User: A histidine on an exposed loop marks this site on a CAP domain-containing protein from Nostoc, the target of a 65-residue minibinder.

Target: MIKRTIYGVALGTIVLSSGAIATPVTNSTFTPVSSSISSDAFKIAASSINTTALEQSVFNQINSYRTSQRLPALTRNSAIDNQARIHSQNMASGKVPFGHTGFSQRIQAIGISYTSAGENVAYNQGSTDPATTAVQGWLKSPGHLANIRGNFNKTGIGVASNSAGKVYFTQIFLR

Starting binder: MRKVRLRLSWYRGDEDDDYLIYSSDVEGYFSDDDMDDYIDRHDKKAEEYFNSGFMSASYFEEFLD

In silico complex, binder last:
């Protein structure tokens, strides 16, 4: 039996995910008011997501966790960020399946010599704080936590969303 | 070929239940193509077990030589 995964979204997204409830008049988050939420509404929501801010939030939270555990902070690297963004974009558009396919090409394109590497991916939908949702899910999963606690010194984060309102995260770790 | 350790895991959850679906942790001699094949086969196999609204996956490789 392999370890249980915890989703950090389930309780906080009822207003966003319930298809039967009318939205509030001044709603800064998207709530499904029934089964009537259209693909156009999701496209609008996806276009309002600030992926750069979400990338920074993931980086900050991961390093906060690492320093709280007396682990060295990771250095953010723009070449790693770029490849992580491309992978998230490819998953969000459906160009590649969710997962790690193409990892060797991403690492080769980064062009940094390494002895170990890790990759955490996730997606969520309907979260009011998608970055925290992703990080909290990773921290509660042993496989992802092993990467977060790993003997790495460099990281990069890429975030992308699609017209369905799914937000995809890729974090790459190198040593 | 290099001696490496590879680890890949997939898991999902939902409102009522969450569980890990697939995990592999191996050590051996792999070429770059062998490592790509490992990822592709295990991602595809794990994907066959589940399709849900929230998914998460992790991968790790380390050169031991």
């Amino acid at each position: 039996m392999i370890k249980r995964t915890i989703y950090g979204v389930a309780l906080g997204t009822i207003v966003l995910s319930s298809g039967a409830i009318a939205t509030p008049v001044t709603n800064s988050t998207f709530t499904p008011v029934s089964s009537s939420i259209s693909s156009d509404a999701f496209k609008i929501a996806a276009s309002s997501i600030n992926t750069t801010a979400l990338e920074q939030s993931v980086f900050n939270q991961i390093n906060s966790y690492r320093t709280s555990q007396r682990l060295p902070a990771l250095t953010r690297n723009s070449a790693i960020d770029n490849q992580a963004r491309i992978h998230s974009q490819n998953m969000a558009s459906g160009k590649v399946p969710f997962g790690h396919t193409g990892f060797s090409q991403r690492i080769q394109a980064i062009g940094i010599s390494y002895t170990s590497a890790g990759e955490n991916v996730a997606y969520n939908q309907g979260s009011t704080d998608p970055a925290t949702t992703a990080v909290q899910g990773w921290l509660k999963s042993p496989g992802h936590l092993a990467n977060i606690r790993g003997n790495f010194n460099k990281t990069g984060i890429g975030v992308a969303s699609n017209s369905a309102g799914k937000v995809y995260f890729t974090q790459i770790f190198l040593r | 070929m290099r001696k490496v350790r590879l680890r890949l895991s997939w898991y999902r959850g939902d409102e009522d239940d969450d569980y890990l679906i697939y995990s592999s942790d191996v050590e051996g001699y792999f070429s770059d193509d062998d490592m790509d094949d490992y990822i592709d086969r295990h991602d595809k196999k794990a994907e066959e077990y589940f399709n849900s609204g929230f998914m998460s996956a992790s991968y790790f490789e380390e050169f031991l030589d």

How does the design meet that histidine?

Advisor: The binder's first helix and its first and third strands gather around the target's His100, with the third strand pairing along a target strand from Thr115 to Tyr123. All structures here, and every verdict on binding, come from computation rather than measurement.

User: What do the binder edits Tyr11Pro and Tyr59Ile do?

Advisor: Predicted affinity holds about level, so the start remains the incumbent. On the first strand, proline gives up Tyr11's contacts with the target's Ser141 and His144. On the third, Ile59 keeps the backbone hydrogen bonds and still lies against His100 and Phe103.

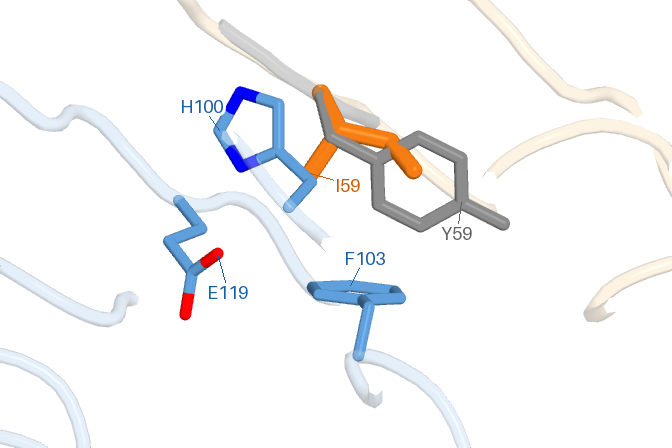
Tyr59Ile, old side chain gray and new orange, with target His100, Phe103 and Glu119 in blue. The close-ups each come from a single predicted structure, whose polar contacts are dashed; the text follows the consensus of the predictions, so the two can differ.

User: And Asp14Glu with Ser23Glu?

Advisor: The modelled interaction gets much stronger, and both edits carry forward. Neither glutamate, in a loop and the second strand respectively, holds onto the target, so local contacts don't explain it. The binder resettles, and its Asp18 gains a hydrogen bond to Ser141.

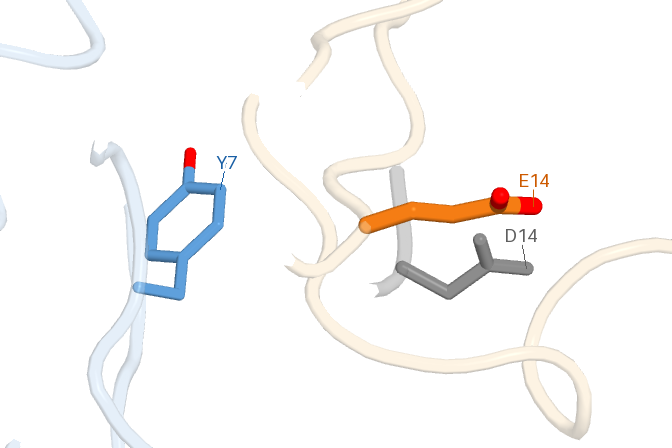
Asp14Glu, with target Tyr7.

User: Tyr11Phe with Asp36Pro?

Advisor: This ranks far lower, with no reliable placement of the binder. The incumbent's Tyr11 hydrogen-bonds to the target's Gly143 backbone, and its Asp36 to Ser104. Neither replacement side chain can do that, and proline may also disturb the first helix.

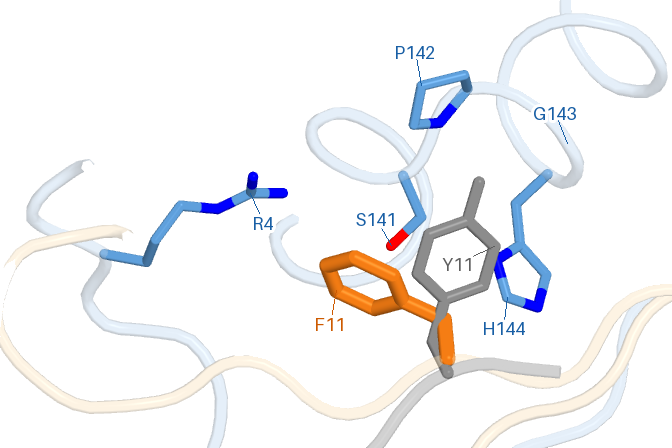
Tyr11Phe laid onto the earlier pose, with target Ser141, Pro142, Gly143 and His144.

User: Ile21Leu with Glu61Val?

Advisor: Predicted affinity rises, making this the incumbent. Leu21, on the second strand, only grazes the target. Val61 loses glutamate's hydrogen bond to Tyr114 but nestles against Phe103 and Ala117. Valine plausibly suits both the third strand and this nonpolar patch, though the edits aren't separated.

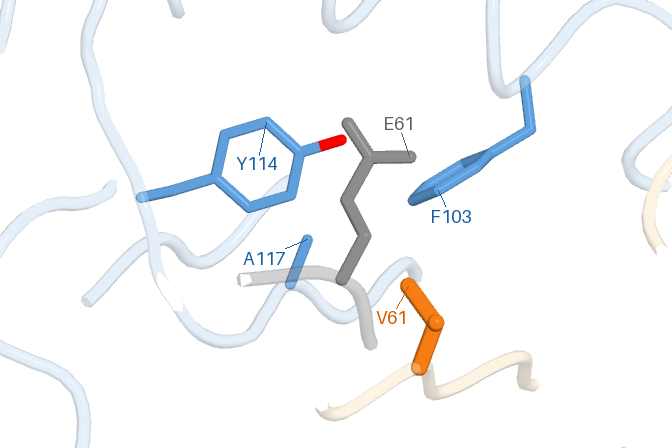
Glu61Val, with target Phe103, Tyr114 and Ala117.

User: Trp10Phe with Ser52Lys?

Advisor: Predicted binding is much weaker. The first strand's Trp10 rests against the target's Phe98 and Gly99, which the smaller ring apparently cannot reach. Loop residue 52 also loses a faint contact and may share the blame.

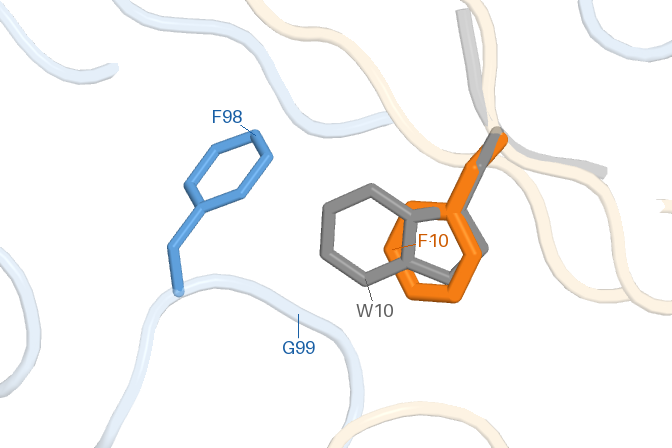
Trp10Phe, with target Phe98 and Gly99.

User: Asp43Trp with Phe50Ile?

Advisor: The pair is expected to reduce affinity. In the first helix, tryptophan trades Asp43's hydrogen bonds to the target's His100 and Thr101 backbone for contact with Pro97 and Phe98. Meanwhile, loop residue 50 loosens its hold on Phe98.

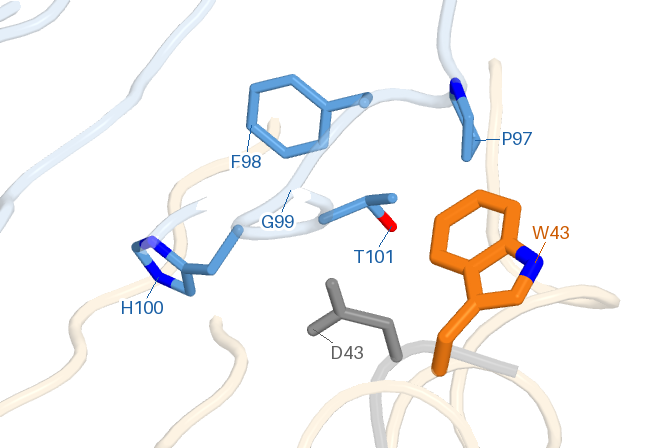
Asp43Trp, with the target loop from Pro97 to Thr101.

User: Arg7Tyr with Asp43Asn?

Advisor: The modelled interaction gets far weaker. Tyr7, on the first strand, touches the target's Gly143 but lacks arginine's hydrogen bond to Asn147. Asn43 bonds to Thr101 but lets go of Gly99 and His100. Either loss could matter.

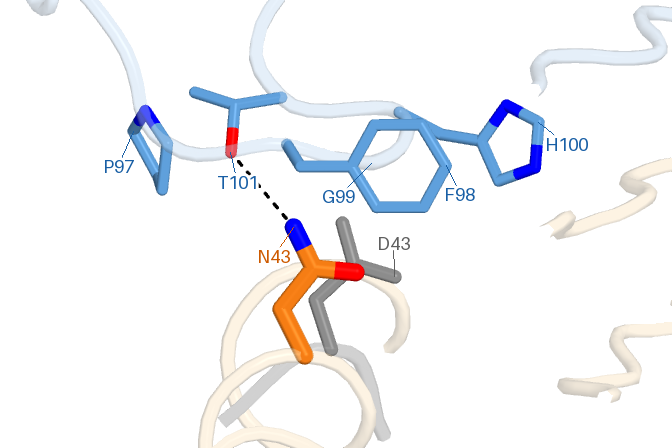
Asp43Asn, with target Pro97 through Thr101.

User: Asp18Gln with Asp43Arg?

Advisor: This ranks higher and becomes the incumbent. Gln18, on the second strand, exchanges a salt bridge with the target's Lys140 for contact with Gly137. Arg43 lies along Pro97 and hydrogen-bonds to the Phe98 backbone. A long side chain with a polar tip may suit this loop, though the binder's Tyr11 also regains contacts as the complex adjusts.

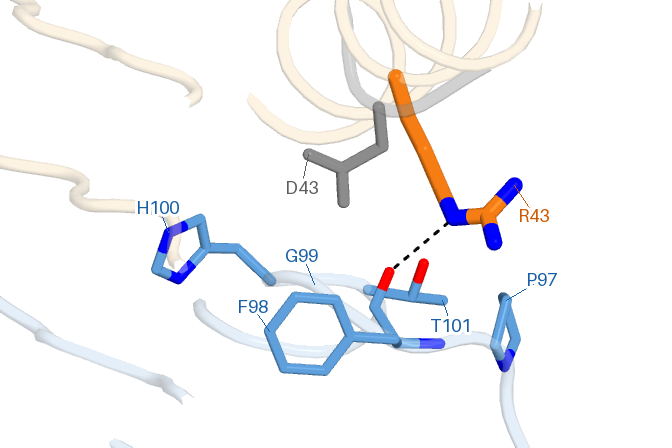
Asp43Arg, with target Pro97 through Thr101.

User: Phe60Tyr with Phe63Gly?

Advisor: Predicted binding is much the same, and the incumbent stays. Both sit on the third strand. Tyr60 still meets the target's Ser116 and Phe152, while Gly63 loses the ring's contacts but keeps its backbone bond to Thr115, suggesting that pairing matters more there.

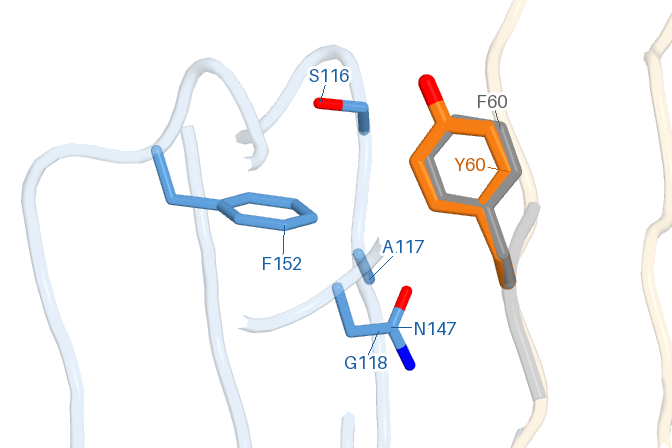
Phe60Tyr, the old binder laid onto the new pose, with target Ser116, Asn147 and Phe152.

User: Gln18Asp with Val61Leu?

Advisor: The ranking hardly moves, so neither is kept. Asp18 restores the salt bridge to the target's Lys140, and Leu61 touches Phe103 while staying paired with Ala117. This hints that Gln18 wasn't essential to the earlier gain.

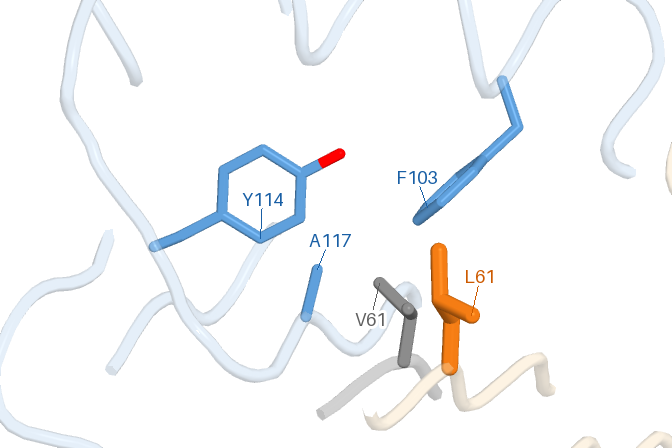
Val61Leu, with target Phe103, Tyr114 and Ala117.

User: Tyr11His with Ile39Met?

Advisor: Predicted affinity falls sharply. His11 hydrogen-bonds to the target's Ser141 but loses Pro142, Gly143 and His144. Met39, in the first helix, keeps His100 and adds Phe103, so position 11 is the likelier cause, although proline there was tolerated in the starting design.

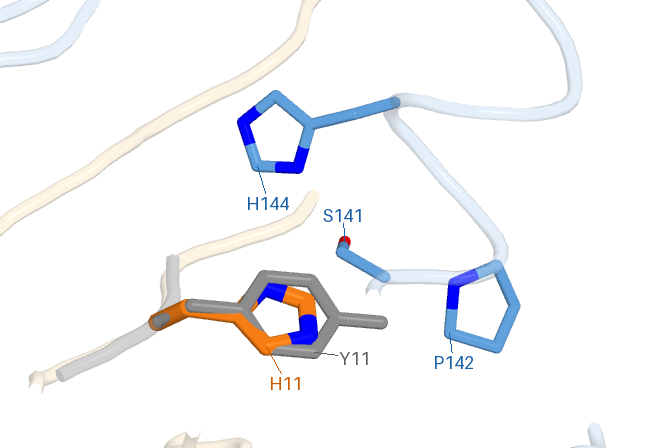
Tyr11His, the old binder laid onto the new pose, with target Ser141, Pro142 and His144.

User: Phe54Gly with Glu62Asn?

Advisor: The modelled interaction is essentially unchanged, and the incumbent stands. Loop residue 54 loses its contact with the target's Asn124, while Asn62 on the third strand still meets Ser116. Neither original side chain seems essential.

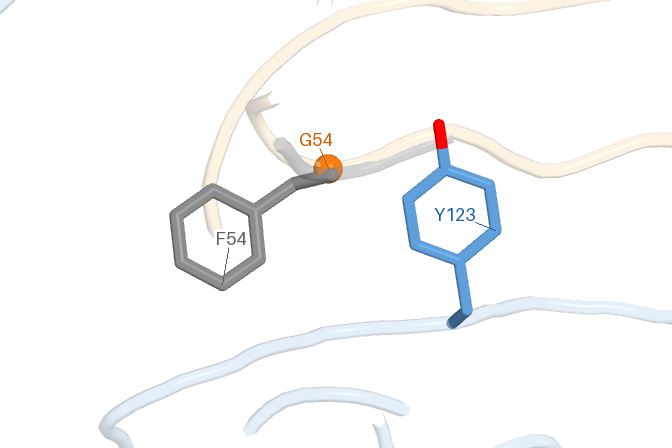
Phe54Gly, the old binder laid onto the new pose, with target Tyr123.

User: Glu15Ala with Phe54Pro?

Advisor: These loop edits are expected to enhance affinity, and both join the incumbent. Ala15 brushes the target helix around Gln136, and Pro54 leaves Asn124 and skims Tyr123. The binder's Gly53 and Gln18 gain hydrogen bonds to Tyr123 and Ser141, respectively. Proline may steady the approach to the third strand, but its share is unknown.

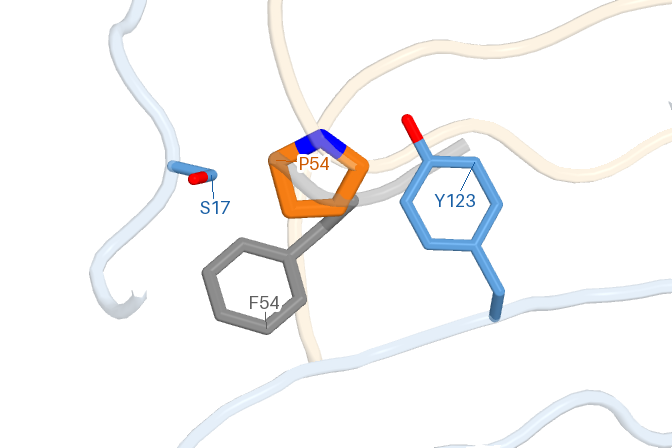
Phe54Pro, the old binder laid onto the new pose, with target Ser17 and Tyr123.

User: Tyr11Glu with Leu20Lys?

Advisor: Predicted binding is weaker. Glu11 reaches the target's Ser141 and His144 but misses Pro142 and Gly143, and the binder's Gln18 loses its contacts. Position 20 stays off the interface, though lysine could affect the second strand itself.

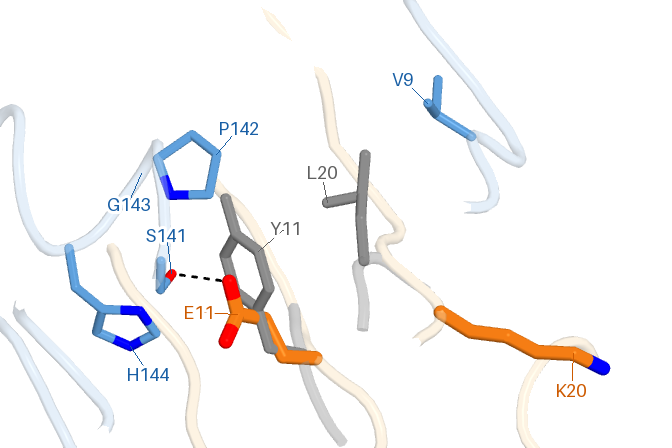
Tyr11Glu and Leu20Lys, with target Ser141, Pro142, Gly143 and His144.

User: Tyr59Gln with Phe60Tyr?

Advisor: The design ranks lower. Both residues keep their target partners, so contacts offer no clear explanation. Since Tyr60 and Ile59 each appeared in a neutral trial, polar glutamine may be a poorer match for the rings of the target's His100 and Phe103.

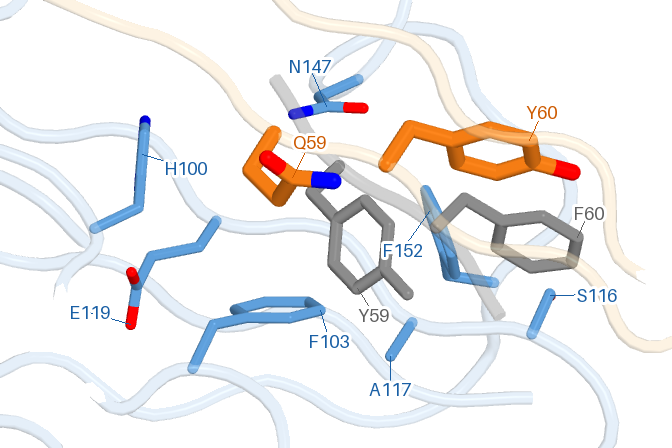
Tyr59Gln and Phe60Tyr, with target His100, Phe103, Ser116 and Phe152.

User: Asp25Glu with Asp32Phe?

Advisor: Predicted affinity stays about where it was, and neither carries forward. Position 25, on the second strand, remains clear of the target. Phe32, in the first helix, adds only a glancing touch of Tyr114 to light contacts with Ser104 and Gln108.

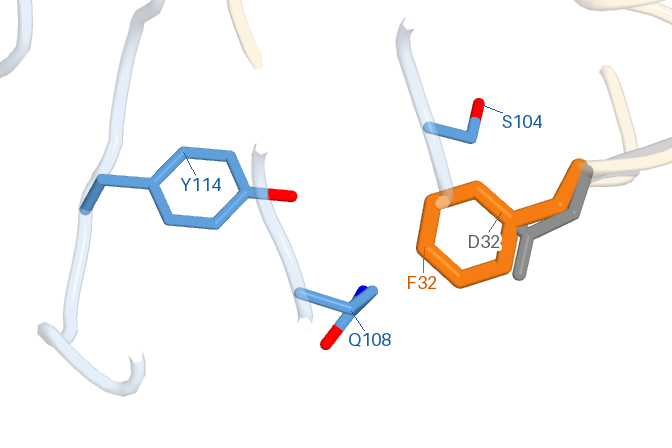
Asp32Phe, with target Ser104, Gln108 and Tyr114.

User: Asp32Phe with Phe50Tyr?

Advisor: It ranks level with the incumbent, which stays. Phe32 makes the same faint contacts, and neither ring at position 50 engages the target consistently.

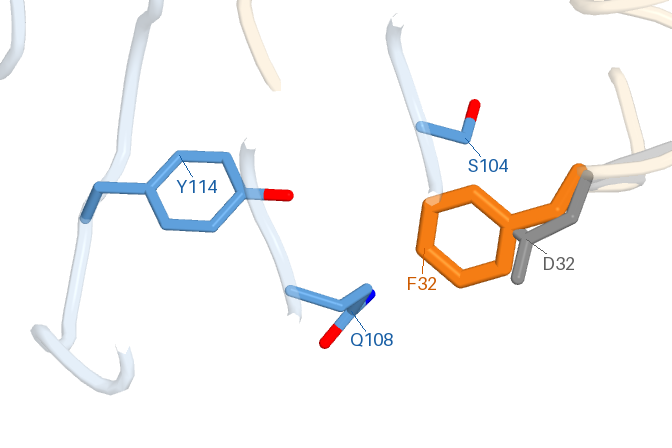
Asp32Phe, with target Ser104, Gln108 and Tyr114.

User: Which design comes out best overall?

Advisor: The one carrying Asp14Glu, Glu15Ala, Asp18Gln, Ile21Leu, Ser23Glu, Asp43Arg, Phe54Pro and Glu61Val. It ranks far above the start, with a confidently predicted interface.

Its sequence is: MRKVRLRLSWYRGEADDQYLLYESDVEGYFSDDDMDDYIDRHRKKAEEYFNSGPMSASYFVEFLD

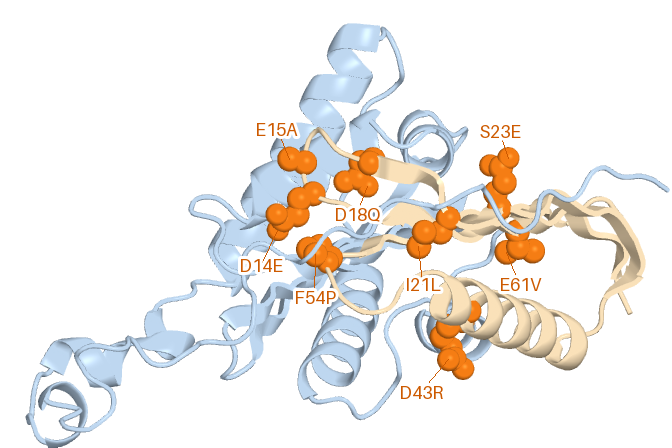
The final complex, target pale blue and binder pale orange, with side chains that differ from the start as orange spheres.

User: What does this target want from a binder?

Advisor: The predictions favor a strand whose backbone, at binder positions 55, 57, 59, 61 and 63, pairs with the target from Tyr123 back to Thr115. Beside the target's His100 and Phe103, they favor hydrophobic side chains: isoleucine at 39, tyrosine or isoleucine at 59, and valine or leucine at 61. An aromatic ring at 60 meets Phe152.

Around that strand, the best design places Trp10 against Phe98 and Gly99, Tyr11 along Ser141 to His144, and Arg43 against Pro97, while Arg7 and Asp36 hydrogen-bond to Asn147 and Ser104. Side chains at 32, 62 and 63 look tolerant of change.

The predictions argue against shrinking Trp10, replacing Arg7 or a well-seated Tyr11, and placing proline at 36, tryptophan or asparagine at 43, or glutamine at 59. Because every trial pairs two edits, each single-position preference remains an inference.